Mutating a minibinder against a Ceratobasidium RlpA-like protein

The target was the RlpA-like protein double-psi beta-barrel domain-containing protein from Ceratobasidium.

Target sequence: MFSKVFAVATALVGAGSMLTGAAALPANITESAIAARAIDPAGTHTGQLTYFEIGLGACGWWNRNDEWVAAISHELYDNYPGYAGGNPNNNPVCGRTASITYGGKTITVGIVDRCEGCALWDVDLSPSAFQQFAPLASGRLYGATWHFN

Starting minibinder: QTTHRLVLRIKQRPGDPDDDDDGEEYEVMVMLLDPDGNIVFMISKVFNRKPLREEIIEAFGEPLAQVGVTEEDLRQVLDLSKDNQRSELILRN

Predicted starting complex, target first:
Amino acid sequence: MFSKVFAVATALVGAGSMLTGAAALPANITESAIAARAIDPAGTHTGQLTYFEIGLGACGWWNRNDEWVAAISHELYDNYPGYAGGNPNNNPVCGRTASITYGGKTITVGIVDRCEGCALWDVDLSPSAFQQFAPLASGRLYGATWHFN
Amino acid sequence: QTTHRLVLRIKQRPGDPDDDDDGEEYEVMVMLLDPDGNIVFMISKVFNRKPLREEIIEAFGEPLAQVGVTEEDLRQVLDLSKDNQRSELILRN
Repeated sequence: MFSKVFAVATALVGAGSMLTGAAALPANITESAIAARAIDPAGTHTGQLTYFEIGLGACGWWNRNDEWVAAISHELYDNYPGYAGGNPNNNPVCGRTASITYGGKTITVGIVDRCEGCALWDVDLSPSAFQQFAPLASGRLYGATWHFN
Repeated sequence: QTTHRLVLRIKQRPGDPDDDDDGEEYEVMVMLLDPDGNIVFMISKVFNRKPLREEIIEAFGEPLAQVGVTEEDLRQVLDLSKDNQRSELILRN
């Protein structure tokens, strides 16, 4: 079945105001609401690992399957602190690295791309990075942990 | 004369094996690059099965037309993708 949905731009920064349902809100609510919209990248995350064929990513770089690189979820990418939206190349997450642990093995990957189908803390790896943990035939690995460096 | 590039990419991810409705996920992403290589427009859509050529054209045609990419341009970039993984078309003004 084909859906007649309008295209969605990747600029999903929320509306200008985060004020909801309150009359005469106190001073400084805007600053608190802005902070609540950004997703805090700190700490250790748990998610699933998949893989995909590497090429041109949202950060505007051409990478290869034999590089250890990854895409993060669209929700994390689009709401990453300091990202103004609009041009995908200009996300502060681009070029950060992450340490990913699965099955007692840890590797470091560079963040280069955005994954529309990923859940918030999932990581979509280059094939070479995925192969450090399991054969490609495994498809999806559950319970990996990771953190930004 | 400045040249832009249209890049079409189809990514495949395994579905969730615990869900009977779960097929493979396909993400089609179309990017328009300026001559310096900056992405000046990007749109992506997720399909729950490998999309047919005409399904991609119908889904992306109007958004791309709004930024000056014609249906013929989209058809040409799709024709360059032999494996439906990635293709690139240099657009002339």

All structures and binding effects described here were predicted by computation, and none was measured.

The first design made three mutations in the starting binder, the initial reference: Q12M, E27V and P63L. On strand 2, E27 lay against target E116 and hydrogen-bonded to its backbone. Q12 on strand 1 grazed target Y51 and F52, while P63 in helix 1 had no lasting contact. The result was far inferior by the score, with no reliable binding pose. Losing the E27 hydrogen bond may have mattered, but none of the three was tested alone.

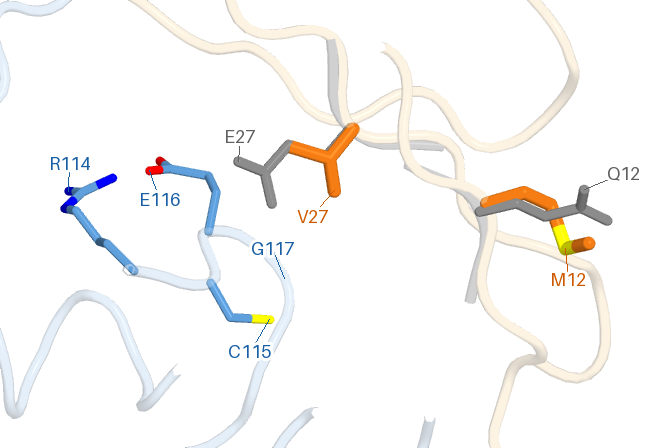
E27V and Q12M laid onto the reference pose with target R114, C115, E116 and G117, showing old side chains in gray, new ones in orange and target residues in blue. Each close-up shows one of several predicted models, with close polar atoms joined by dashes; the discussion ignores those that don't recur across predictions.

Next came E27K, N38F and E55Q. Besides the E27 contact, this involved a hydrogen bond from binder loop residue N38 to target N89; E55 in helix 1 had no regular partner. By the score it was far inferior, and the binder could not be placed confidently. Lysine might seem a natural match for acidic target E116, but it cannot accept a backbone hydrogen bond as glutamate can, which is one possible explanation.

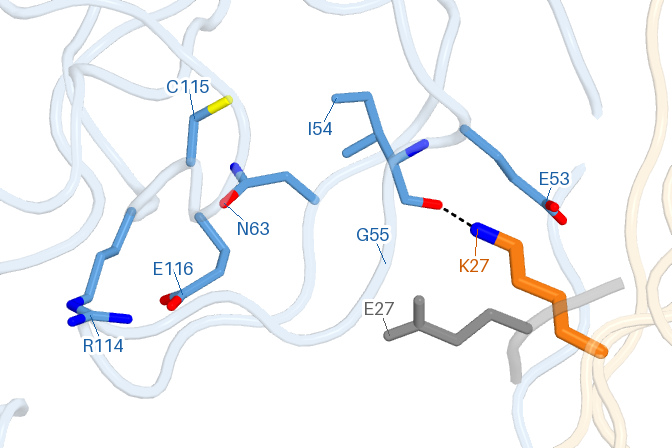
E27K with target residues including R114, C115 and E116.

R13K altered a strand 1 arginine that hydrogen-bonded to target T50 and the G117 backbone, rested against C115 and C118, and formed a salt bridge with D124. The score was essentially unchanged, so the reference stayed. In a shifted pose, lysine only packed against target T50 and D124, still near the like-charged R140. Arginine's extra contacts apparently added little.

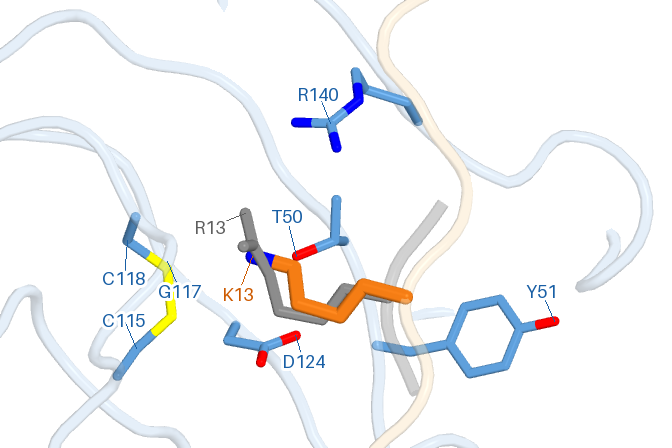
R13K among target T50, C115, G117, C118, D124 and R140.

G37E and E58I changed a loop glycine that brushed target G60 and N89, and a helix 1 residue without steady contact. This design roughly tied with the reference and was not kept. E37 also skimmed target W62, but probably too lightly to matter.

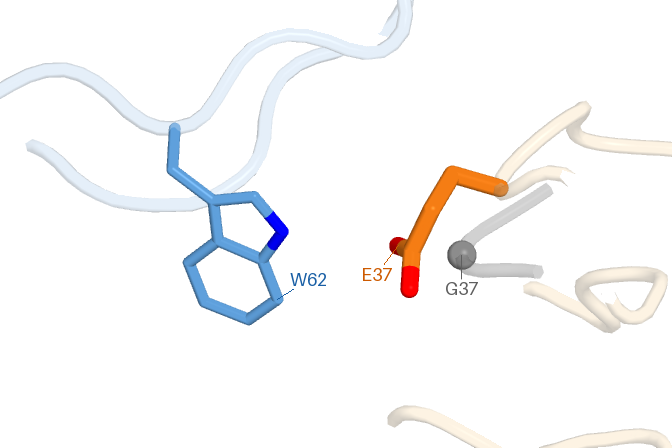
G37E with target W62.

Q12N, E27R and V46P revisited Q12 and E27 and replaced a strand 3 valine that, like E27, leaned on target E116. The design proved far inferior by the score and had no trustworthy pose. Arginine cannot stand in for glutamate as an acceptor, and proline lacks the backbone NH used in strand pairing, so either could have contributed.

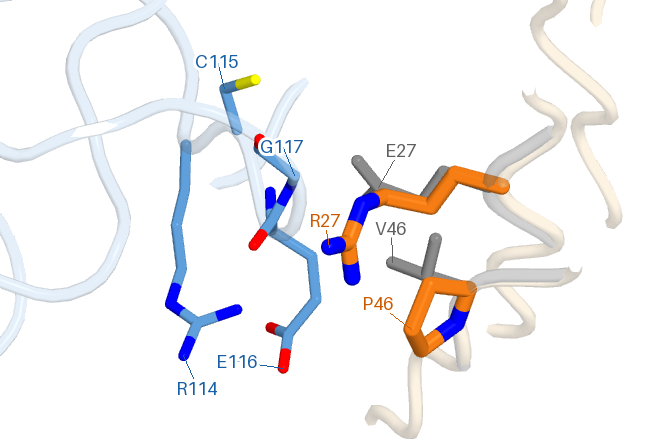
E27R and V46P laid onto the reference pose beside target R114, C115, E116 and G117.

I39F replaced a loop isoleucine nestled against target A58, G60, P88 and N89. It was inferior by the score. The pose moved, and phenylalanine reached target L56 while giving up N89, suggesting that the ring fitted these loops less well than a compact, branched side chain.

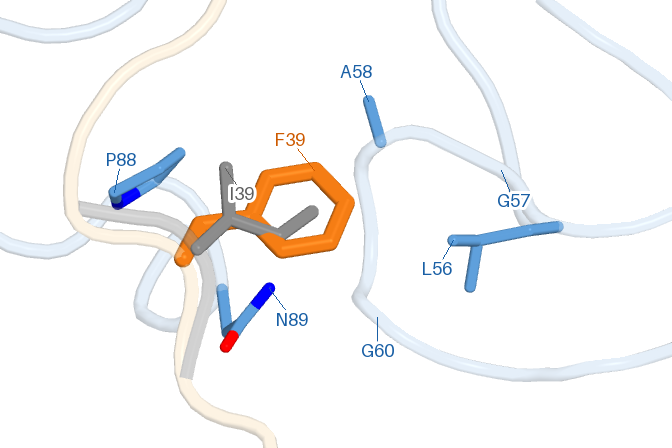
I39F with target L56, A58, G60, P88 and N89.

P63Y exchanged the helix 1 proline, which had no consistent partner on the target. The score stayed about level, and the reference stood. Tyrosine found no partner either, so this position seemed able to tolerate a large side chain.

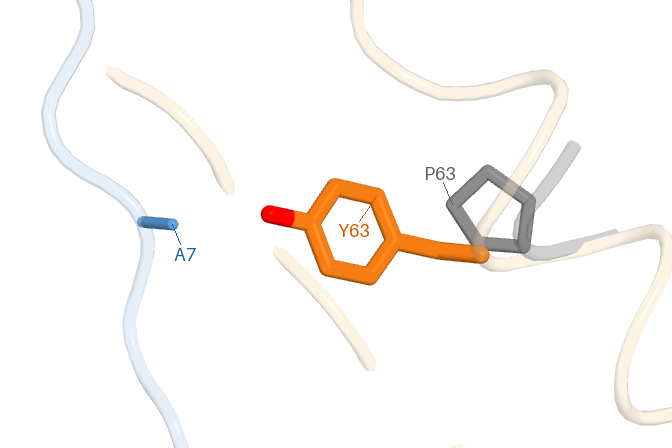
P63Y with target A7.

Another design combined P14D, D16E and M42E. In the loop after strand 1, P14 sat against target G139 and hydrogen-bonded through its backbone to target R140, while D16 grazed target Y142. M42 on strand 3 covered target A58 and P88. The score put this design far below the reference, and its pose was uncertain. Placing a charge against that nonpolar patch may have been costly, as may losing the loop's rigid proline.

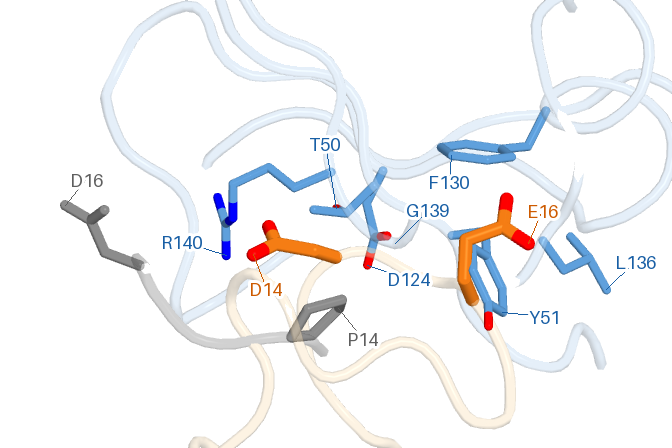
P14D and D16E laid onto the reference pose near target Y51, G139 and R140.

E25K, N38Q and P63S followed. E25 on strand 2 lightly touched target G117, N38 hydrogen-bonded to target N89, and P63 had no partner. With no real difference in score, none was retained. Q38 bonded to target N87 instead, and neither K25 nor S63 held a contact. Binder D16 gained packing against target R140 as binder R13 lost it against target D124, so the changes may have balanced out.

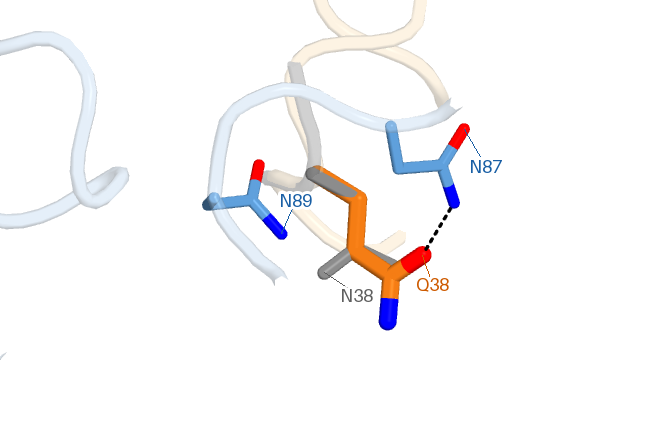
N38Q with target N87 and N89.

N93Q lengthened the binder's C-terminal residue, which made no persistent contact. It was superior by the score and became the reference. The pose shifted, but glutamine made no persistent contact either, leaving the gain unexplained.

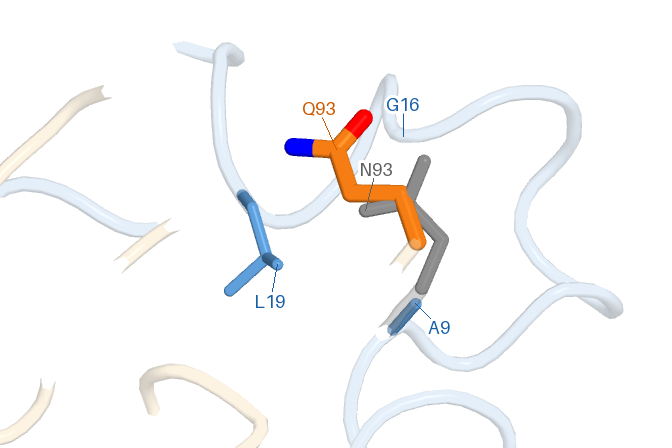
N93Q with target A9, G16 and L19.

P14N took out the loop proline, which in this reference lay against target Y51 and G139 and kept its backbone bond to R140. This single mutation was far inferior by the score. Asparagine touched and hydrogen-bonded to target Y51 but lost G139 and R140, and binder R13 lost its salt bridge to target D124. Proline probably held the loop in a shape that presented its backbone to the target.

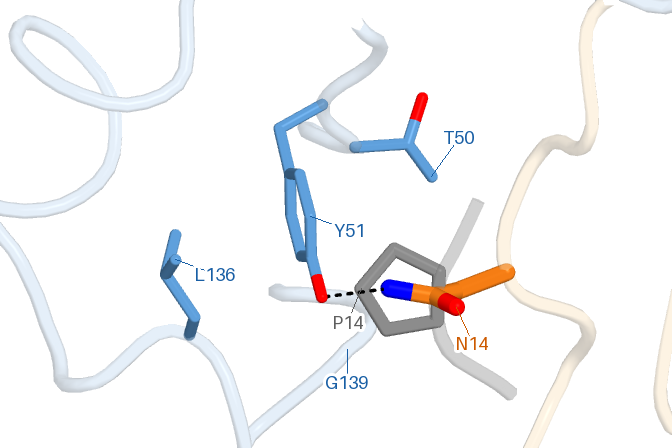
P14N with target T50, Y51, L136 and G139.

R13Q, V40M and V69W changed the arginine lodged among target T50, C115, C118 and D124, a strand 3 valine that brushed target P88, and a loop valine without regular contact. The outcome was far inferior by the score, and no dependable pose emerged. Since lysine had been tolerated, position 13 may need a positive charge, though the bulkier replacements for the valines could also have been responsible.

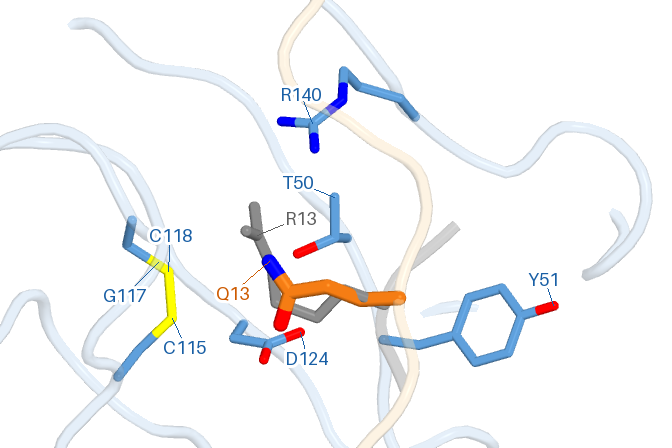
R13Q among target T50, C115, C118, D124 and R140.

G68M and Q93I altered two loop residues, neither in steady contact with the target. The design scored on a par with the reference, which was retained. Neither new side chain engaged the target, which may explain the tie. Elsewhere, binder N38 replaced I39 in bonding to target N89, and binder S44 traded hydrogen bonds to target R114 and E116 for packing against E116.

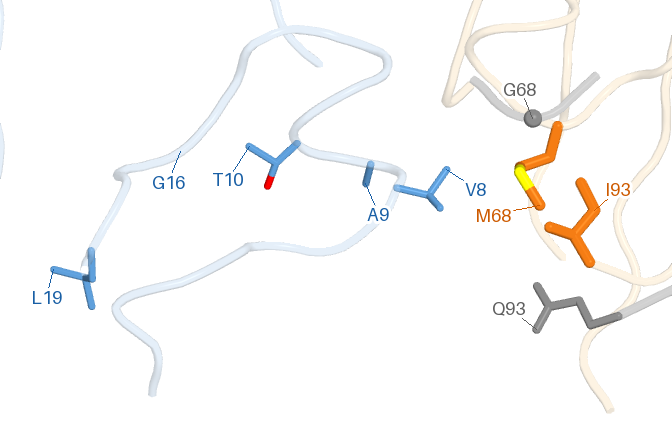
Q93I and G68M with target V8, A9, T10, G16 and L19.

R9G came with L32Y. On strand 1, R9 hydrogen-bonded to the backbone of target L56 and formed a salt bridge with target D113; L32 on strand 2 had no lasting contact. By the score, the pair was far inferior. Neither new residue held on to the target, and the salt bridge from binder K11 to target D124 vanished, along with hydrogen bonds from binder I39 and S44. Removing the arginine seems the likelier cause, although tyrosine might also have disturbed the fold.

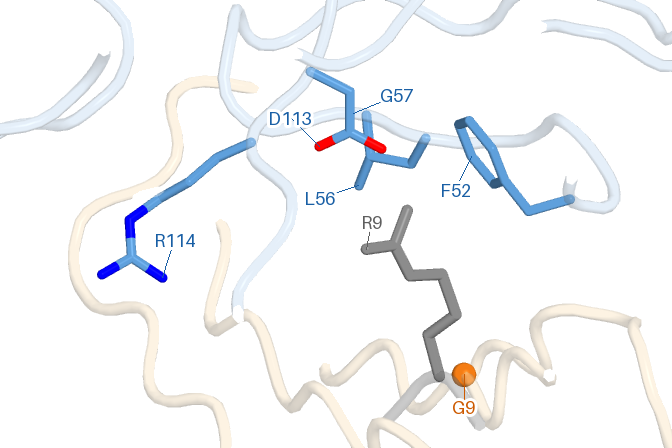
R9G with target F52, L56, G57, D113 and R114.

H4Y, Q85H and R86Q were tried together. Of the two loop residues, H4 had no regular partner and Q85 skimmed target E53, while R86 on strand 4 rested against target W62. The design was superior by the score, and all three mutations passed into the reference. Y4 and H85 held no contact, but Q86 settled against target G55 and L56 and hydrogen-bonded to the L56 backbone. Binder V40 and M42 also formed backbone-to-backbone bonds with target G14 and L12, respectively, while binder R9 lost its bond to target L56 and binder R13 its salt bridge. A neutral amide may suit the backbone of the target's L56 loop, but R86Q was not tested separately.

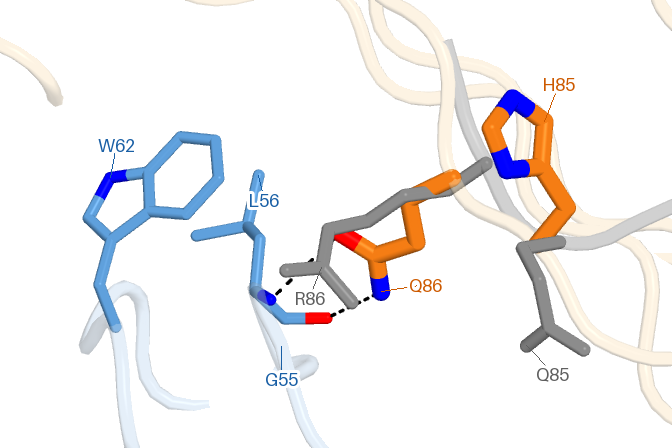
R86Q and Q85H with target G55, L56 and W62.

S87A and I90E changed two strand 4 residues that did not consistently touch the target. This design came out superior by the score and took over as the reference. The new residues also lacked contacts, but in the shifted pose binder R9 regained its bond to target L56, P17 met target S138, and D22 formed a salt bridge with target R140. Binder V40 lost its bond to target G14, and F41 left target A11 and V13. The benefit was presumably indirect and could not be assigned to either mutation.

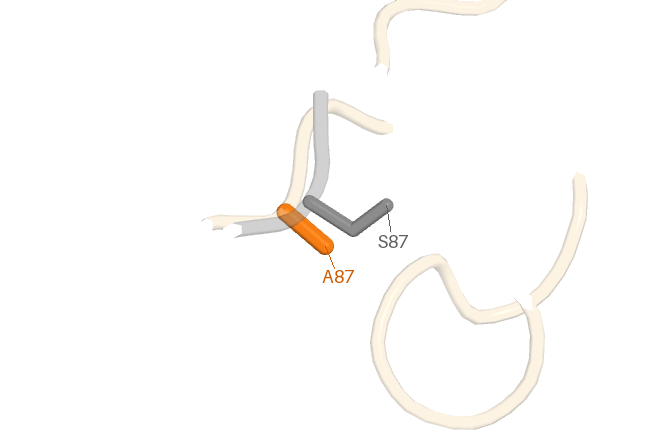
S87A, with no target residue near enough to be drawn.

Q76E put a negative charge at a helix 2 position with no regular target partner. The score ranked it inferior. The pose moved and glutamate found no partner, so the contacts offered no explanation.

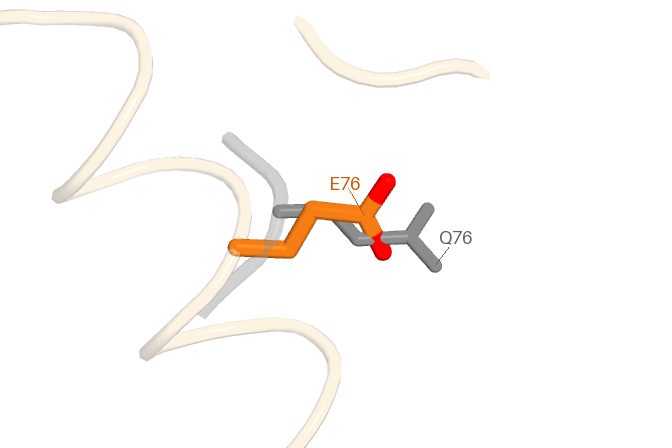
Q76E, with no target residue close enough to show.

D16P and M31Y replaced a loop aspartate that now touched and hydrogen-bonded to target Y142, and a strand 2 methionine lying against target L56. The design was inferior by the score. P16 packed against target R140 instead, and Y31 contacted target L56 and G57, bonding to the L56 backbone. Binder P17 and D22 lost their contacts with target S138 and R140, and binder E27 sat close to the like charge of target E116. These costs may have outweighed tyrosine's added contacts.

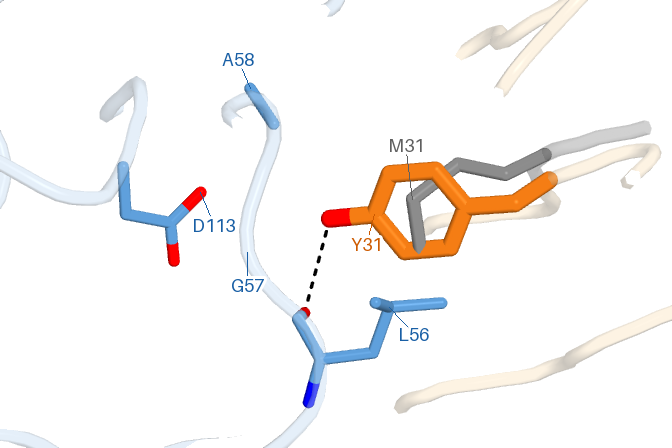
M31Y with target L56, G57, A58 and D113.

The best design overall carried H4Y, Q85H, R86Q, S87A, I90E and N93Q. It was far superior to the start by the score, with a confidently predicted interface.

Final minibinder: QTTYRLVLRIKQRPGDPDDDDDGEEYEVMVMLLDPDGNIVFMISKVFNRKPLREEIIEAFGEPLAQVGVTEEDLRQVLDLSKDNHQAELELRQ

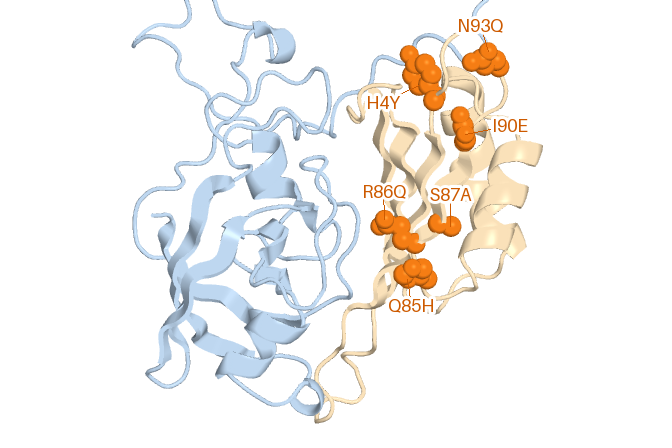
The whole final complex, with the target in pale blue, the binder in pale orange and side chains that differ from the start as orange spheres.

For this target, the predictions favored positive side chains along binder strand 1: R9 for target D113 and the L56 backbone, K11 for target D124, and arginine or lysine at 13. In the following loop they favored proline at 14 against target Y51 and G139, with D16 and D22 reaching target Y142 and R140. Binder V7, M31 and L33 gave target L56 a nonpolar surround, and Q86 bonded to its backbone. Aliphatic I39 and M42 covered target A58 and P88, while E27, S44 and V46 met target E116.

The predictions argued against asparagine at binder position 14, phenylalanine at 39 and glutamate at 76. Removing R9, neutralizing R13, replacing E27, charging position 42 or putting proline in strand 3 also looked risky, though each was seen only alongside other mutations.